Biochemist: What is the target, and where does the minibinder sit?

Structural biologist: It is transcription elongation factor GreA 1 from Lactobacillaceae. The site combines a hydrophobic patch, a cluster of aspartates and exposed loop backbone. Every structure and binding verdict here comes from computation, not experiment.

Biochemist: The target sequence is: MEPTFNKMTAAGYHAIEQEIEDLKQQRPERIRILAAAAALGDRSENAEYSSAKRDLGRLESRLRYLNKQLQYAQIVQPADNDQLDIGKFVTIEFLDDHDQITYQLVGKQEANLEQQKISFTSPIGQALANHTVDDVVTVNAPNGAYQVKVIAVKRA

The starting binder is: GERRRRLRRRLAILMLETIKVDPDVIDRNPFPLRDPLVVRDIVAQVWKTRGPAAAEGLVRAAERHAPDDPEIVQNFRDAVVRAGARAAARAR

Predicted complex (target, then binder):
């Protein structure tokens, strides 16, 4: 019966709040553009109207999604220790080719591979949980298992 | 090169792991799904390990979660067609 909360970092929560504010500031101009396009004639066949309606719809859908993420968010602080947990940065070595990459473990809503943020609840995040430097862990991924070694852990 | 191919495969693995826990990532943070080779690797692995219905499910997930991003949806569709053609060729 209790709602399910999504753990995230304080930085992630604040980033969502900032995006909501940015979208709210953009919304009046998008409404104005749609209204101007609607005034030009038959709205169903007007490319300018269709584009403006789509743009506003995407903005409003994004706002609804982000507000829902905040509604069920639980901000967590990582423990002051060397064990991997949400918020920590981890440098791992893939044992099959010895490549090293640093990721931040974050809540699933904060996952962003372009920014090297991986979900704490993903297979690799779950495999790394509570481990520390020099541990070798097996990740059971959807496409097969692989091994990584924890090279470094840093607090946020 | 070989290093670029390895990095692409790692990215495909991590993206598939991310989609598993939150398919909304397809729309929210679509990097690297705009690279058709990444999507091709994702689909090929799902086809191999889970079968064609699961791979087609990825197209449905892209359609549900990124309906206004035709590039991403098309990348998944193309990858499924390619995987099916390769499977048919091997059966001959």
């Amino acid at each position: 019966m209790e709602p399910t909360f999504n753990k995230m970092t304080a930085a992630g929560y604040h980033a969502i709040e900032q995006e909501i504010e940015d979208l709210k500031q953009q919304r009046p101009e998008r409404i104005r553009i749609l209204a101007a396009a609607a005034a030009l004639g038959d709205r169903s066949e007007n490319a300018e109207y269709s584009s403006a309606k789509r743009d506003l719809g995407r903005l409003e859908s994004r706002l609804r999604y982000l507000n829902k993420q905040l509604q069920y968010a639980q901000i967590v602080q990582p423990a002051d220790n060397d064990q991997l947990d949400i918020g920590k940065f981890v440098t791992i070595e893939f044992l099959d080719d010895h490549d090293q990459i640093t990721y931040q473990l974050v809540g699933k809503q904060e996952a962003n591979l372009e920014q090297q943020k991986i979900s704490f609840t993903s297979p690799i995040g779950q495999a790394l949980a509570n481990h520390t430097v020099d541990d070798v862990v097996t990740v059971n991924a959807p496409n097969g298992a692989y091994q990584v070694k924890v090279i470094a852990v840093k607090r946020a | 090169g070989e290093r670029r191919r390895r990095l692409r495969r790692r990215l495909a693995i991590l993206m598939l792991e991310t989609i598993k826990v939150d398919p909304d990532v397809i729309d929210r943070n679509p990097f690297p799904l705009r690279d058709p080779l990444v999507v091709r690797d994702i689909v090929a692995q799902v086809w191999k390990t889970r079968g064609p219905a699961a791979a087609e499910g990825l197209v449905r997930a892209a359609e549900r979660h990124a309906p206004d991003d035709p590039e991403i949806v098309q990348n998944f569709r193309d990858a499924v067609v390619r995987a099916g053609a390769r499977a048919a060729a091997r059966a001959r």

Binder Thr18, in helix 1, only grazes target Ala111 and Leu113. Is T18Y a gain or a loss for binding?

Structural biologist: Seemingly a large loss, by prediction. The mutant has no reliable pose; perhaps a rigid aromatic ring cannot fit there.

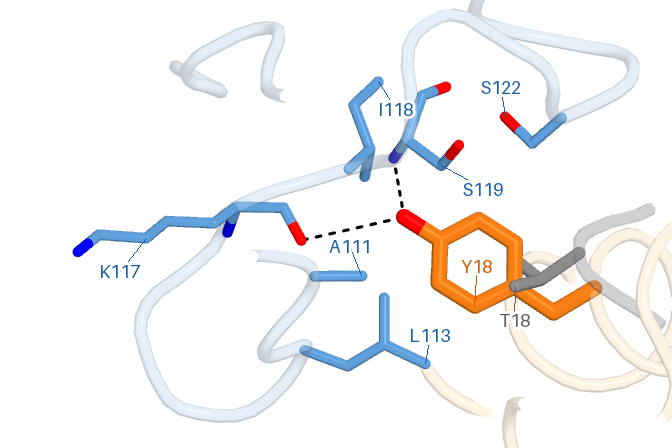
T18Y near target Ala111, Leu113 and Ser122, with the old side chain gray, the new one orange and target residues blue. Throughout, dashed lines are the polar contacts of just the one model drawn; only those that persist from model to model count as bonds in the text.

Biochemist: Binder Ile13 rests on target Tyr146, while binder Asn29 hydrogen-bonds to target Asn112 and the Ala111 backbone. Would I13Y+N29S beat the start?

Structural biologist: Probably not; it is predicted to fall far short, with no dependable placement. Tyrosine may crowd its neighbor, or serine may be too short for those bonds.

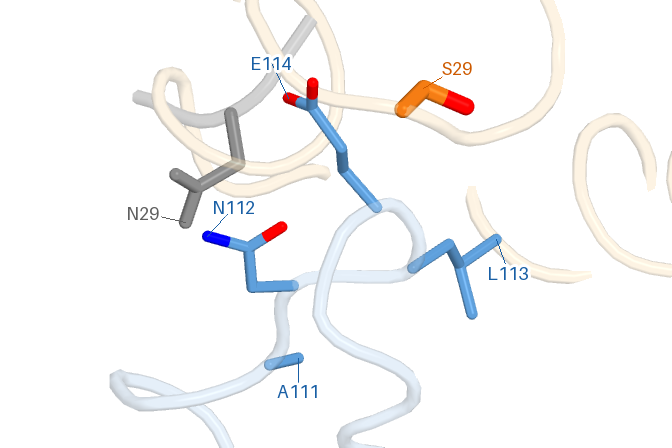
N29S, overlaid on the earlier pose, beside target Ala111 and Asn112.

Biochemist: Binder Arg10 lies against target Phe94 and pairs with Asp96 and Asp97. Binder Glu17 contacts target Pro123, Ile124 and Ala141, hydrogen-bonding to Tyr146 and the Ile124 backbone. Is R10Y+E17V deleterious?

Structural biologist: Yes, severely, in the prediction, and no convincing complex forms. Tyrosine cannot make the salt bridges, nor valine the hydrogen bonds, so either could be responsible.

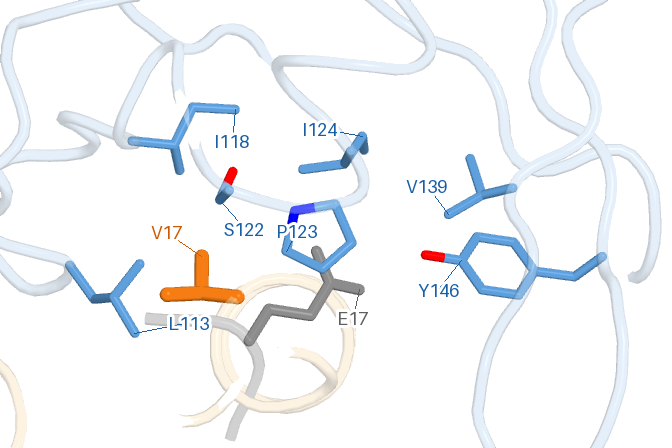
E17V among target Pro123, Ile124 and Tyr146.

Biochemist: Binder Arg28, in helix 2, touches target Arg62 and Gln109, bonding to the latter's backbone. Estimate whether I13T+R28V, which also alters the contact with target Tyr146, improves, impairs or maintains binding.

Structural biologist: It likely impairs predicted binding greatly. The pose is uncertain; losing arginine's reach and hydrogen bond is a plausible cause, though neither swap is isolated.

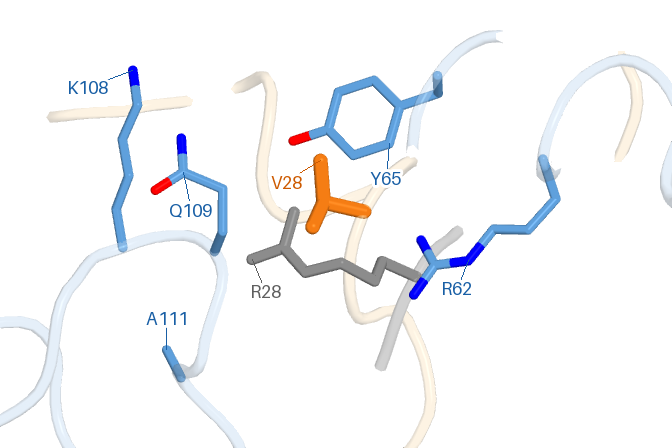
R28V near target Arg62 and Gln109.

Biochemist: Binder Gln45, in helix 4, leans on target Asn143. Is Q45M a gain or a loss?

Structural biologist: Seemingly a large computed gain, making this the best design so far. Methionine meets the same asparagine, while target Asp99 trades its salt bridge from binder Arg6 to Arg10. A nonpolar chain may pack better, but the contacts hardly explain so large an effect.

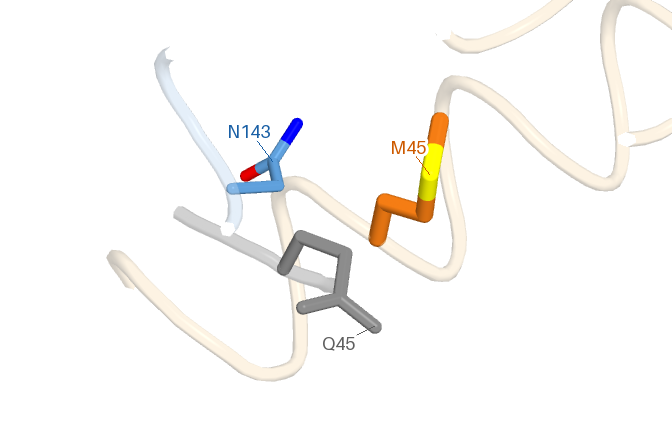
Q45M beside target Asn143.

Biochemist: With Met45 carried forward, would E17Y+D24Y do better still? Binder Glu17 holds target Ile124 and Tyr146, while binder Asp24 just brushes target Tyr65.

Structural biologist: Probably not; modelled binding is far worse, without a trustworthy pose. A ring probably cannot replace the carboxylate's bonding at 17, although the other swap may contribute.

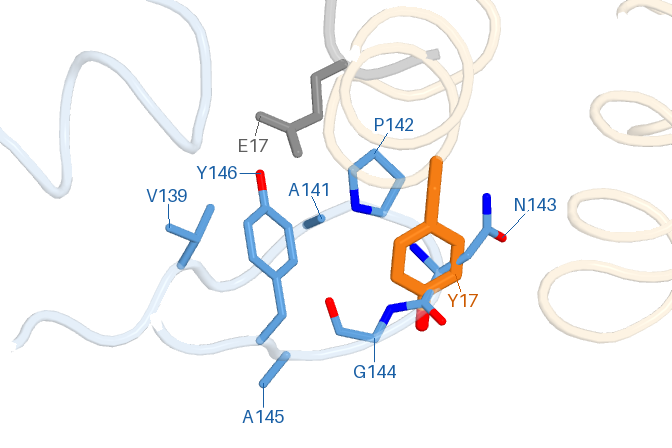
E17Y, overlaid on the earlier pose, near target Ala141, Pro142 and Tyr146.

Biochemist: Binder Arg10 now engages target Phe94, Asp97 and Asp99; the binder's loop residue Pro67 has no lasting contact. Is R10A+P67D deleterious?

Structural biologist: Yes, it is expected to be strongly so. No clear docking emerges. Alanine gives up the charge that complements the aspartates, a likely cost, but removing proline could also loosen the loop.

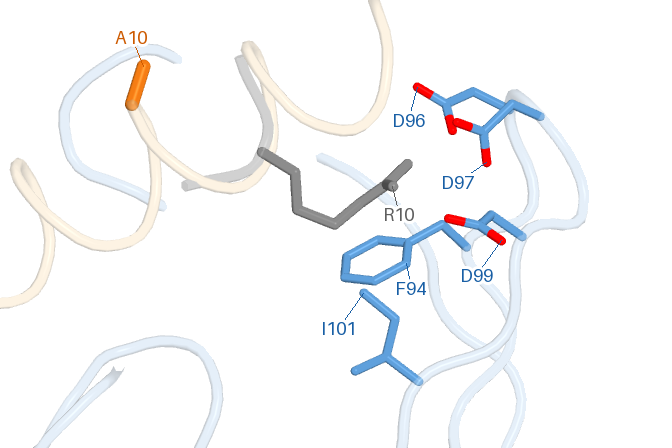
R10A, overlaid on the earlier pose, facing target Phe94, Asp97 and Asp99.

Biochemist: Estimate the effect of E17M+A66Y. It replaces the binder glutamate bonded to target Ile124 and Tyr146, plus a loop alanine with no regular partner.

Structural biologist: It likely impairs computed binding badly, leaving the placement unresolved. Methionine has similar length but no carboxylate, hinting that packing is insufficient at 17, though the added tyrosine confounds that reading.

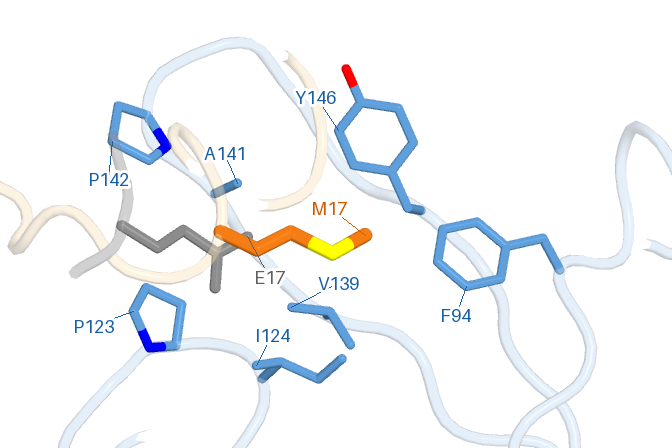
E17M among target Pro123, Ile124 and Tyr146.

Biochemist: Binder Asp68, in a loop, forms a salt bridge with target Arg58. Is D68E a gain or a loss?

Structural biologist: Seemingly neither; a predicted wash, so Asp68 stays. Glutamate keeps the bridge and adds packing against that arginine, suggesting either length serves.

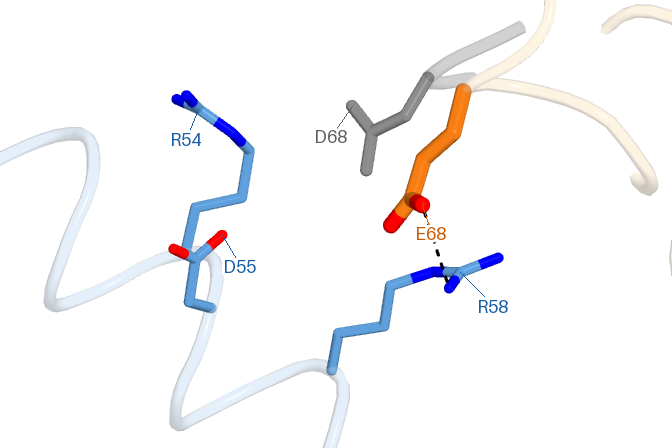
D68E beside target Arg58.

Biochemist: Binder Asp27, in helix 2, makes no consistent target contact. Would D27R beat the best design so far?

Structural biologist: Probably not; it falls far short in the model. The arginine skims target Arg62 and Tyr65. Despite added packing on target Pro123 and Leu113, binder Ile13, Leu16 and Glu17 lose theirs on target Tyr146, Pro142 and Ile124, respectively. Charge repulsion may shift this version of the binder.

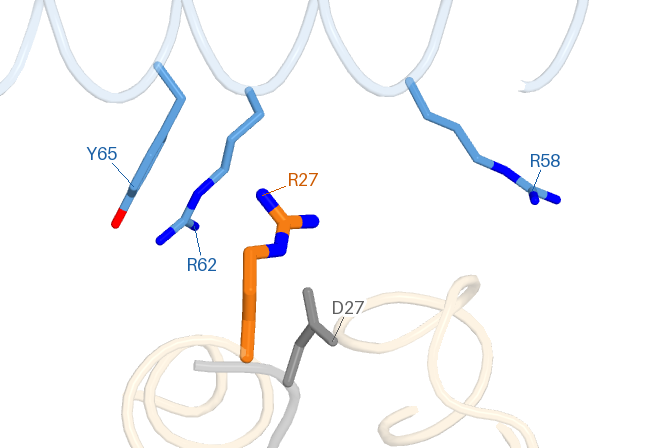
D27R near target Arg62 and Tyr65.

Biochemist: Binder Ile13 still rests on target Tyr146, and binder Thr18 scarcely reaches target Ala111. Is I13G+T18Q deleterious?

Structural biologist: No, it is predicted to be advantageous, and both swaps are kept. Binder Gln18 packs against target Leu113 and Ile118 and hydrogen-bonds to Ser122 and the Ser119 backbone; the glycine merely grazes target Asn143. Binder Arg28 gains a bond to the target's Ala111 backbone, while binder Phe31 and Thr49 shed some packing. Glutamine's flexible polar reach plausibly helps, but the swaps cannot be credited separately.

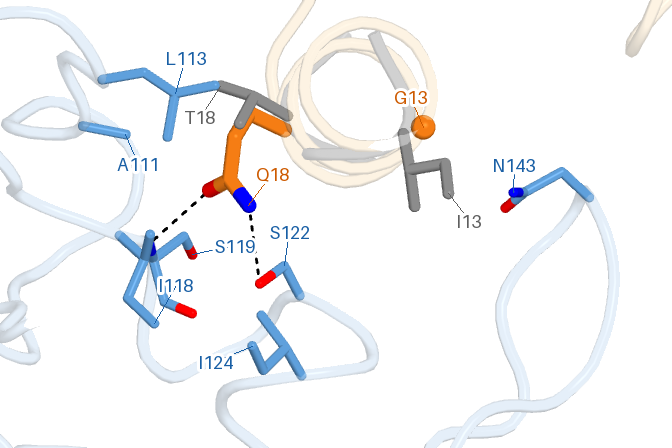
I13G+T18Q with target Leu113, Ile118, Ser119, Ser122 and Asn143.

Biochemist: Binder Arg10 bridges target Asp96, Asp97 and Asp99, and binder Leu16 covers target Pro142. Does R10K+L16W improve, impair or maintain binding?

Structural biologist: It likely impairs it sharply, as modelled. Lysine retains target Phe94, Asp97 and Asp99 but misses Asp96, and tryptophan still meets Pro142. Binder Glu17 stops packing against target Tyr146. Either lysine's narrower charged tip or tryptophan's bulk could be the cause.

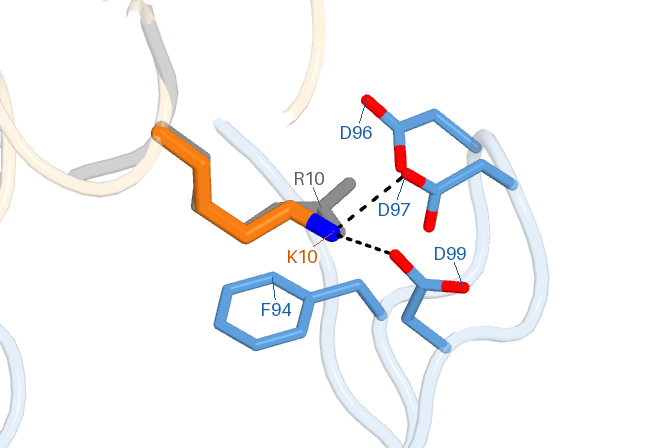
R10K facing target Phe94, Asp96, Asp97 and Asp99.

Biochemist: Neither binder Asp27 nor Pro32, in helix 3, steadily touches the target. Is D27R+P32I a gain or a loss?

Structural biologist: Seemingly a gain in predicted binding, and both carry forward. The isoleucine packs against target Leu113 and Glu114, and its backbone hydrogen-bonds to Glu114, as binder Asn29 now does too. The arginine lies against target Arg62 despite their like charges. Replacing proline frees a backbone NH, which may help. D27R alone fares badly, but in a different background, so the credit stays with the pair.

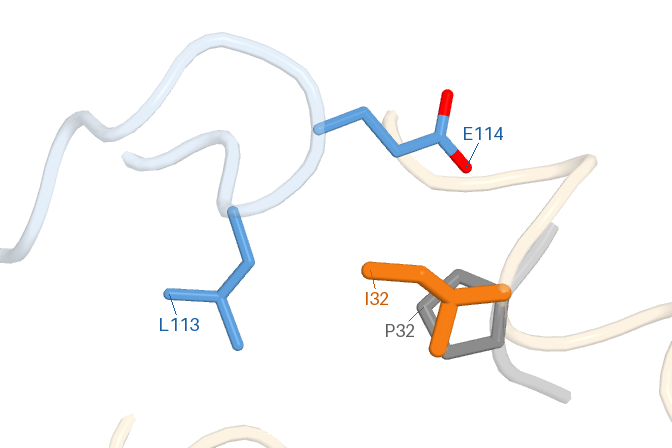
P32I against target Leu113 and Glu114.

Biochemist: Binder Phe31 contacts target Glu114 through packing and a backbone hydrogen bond, and binder Glu17 still holds target Ile124 and Tyr146. Would E17R+F31L beat the best design so far?

Structural biologist: Probably not; its computed binding is far poorer. The arginine instead meets target Phe94, Asp97 and Asp99, the leucine has no stable partner, and binder Gln18 loses its bond to target Ser122. The acidic cluster may draw the reversed charge over, displacing helix 1.

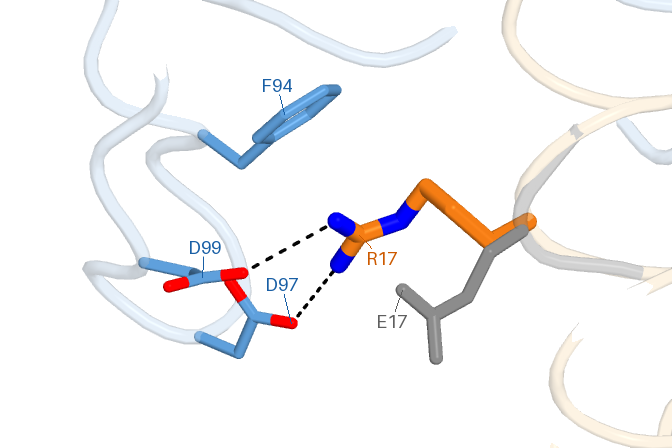
E17R with target Phe94, Asp97 and Asp99, the old binder overlaid on the new pose.

Biochemist: Binder Leu14 now only lightly touches target Phe94, Tyr103, Leu113, Ile124 and Tyr146. Is L14E deleterious?

Structural biologist: Yes, deleterious by prediction. The new glutamate packs into the patch and hydrogen-bonds to target Ser122 and the Ile124 backbone, but binder Glu17 loses that backbone bond. The carboxylates probably compete, and burying another charge may be costly.

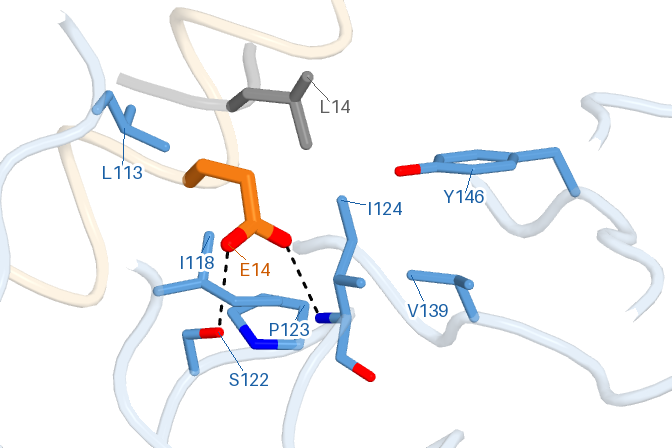
L14E among target Leu113, Ser122, Pro123 and Ile124.

Biochemist: Which design is best overall?

Structural biologist: The one carrying I13G+T18Q+D27R+P32I+Q45M. It is predicted to bind far better than the start, with a confidently modelled interface: GERRRRLRRRLAGLMLEQIKVDPDVIRRNPFILRDPLVVRDIVAMVWKTRGPAAAEGLVRAAERHAPDDPEIVQNFRDAVVRAGARAAARAR

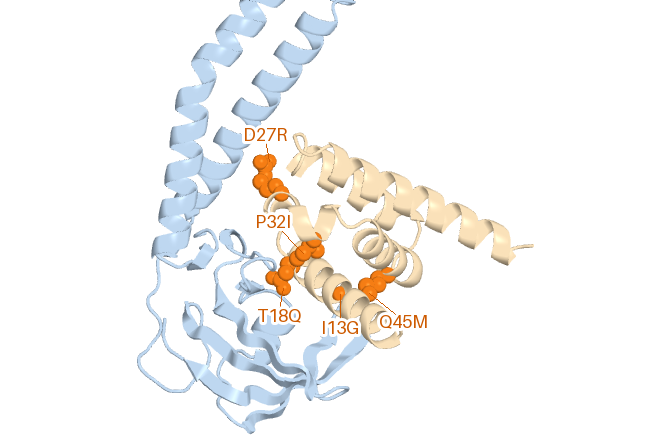
The final complex, with the target pale blue, the binder pale orange and side chains differing from the start as orange spheres.

Biochemist: So what does this target want from a binder?

Structural biologist: Along binder helix 1, the predictions favor Arg10 against the target's aspartates, uncharged Leu14 beside the hydrophobic patch, and Leu16 on target Pro142. They also favor polar side chains long enough to reach target backbone: binder Glu17 for target Ile124, and binder Gln18, accompanied by Gly13, for target Ser119.

Further along, binder Arg28 and Asn29 bond to the target backbone between Lys108 and Glu114. Nonpolar binder Ile32, paired with Arg27, suits target Leu113 and Glu114, and binder Met45 is preferred over glutamine beside target Asn143. Either acid serves at binder position 68.

The predictions disfavor tyrosine at binder position 18, glutamate at 14, and Arg27 introduced alone. Every mutant replacing binder Arg10 or Glu17 also fares far worse; each carries a second swap, but keeping both residues is the safer choice.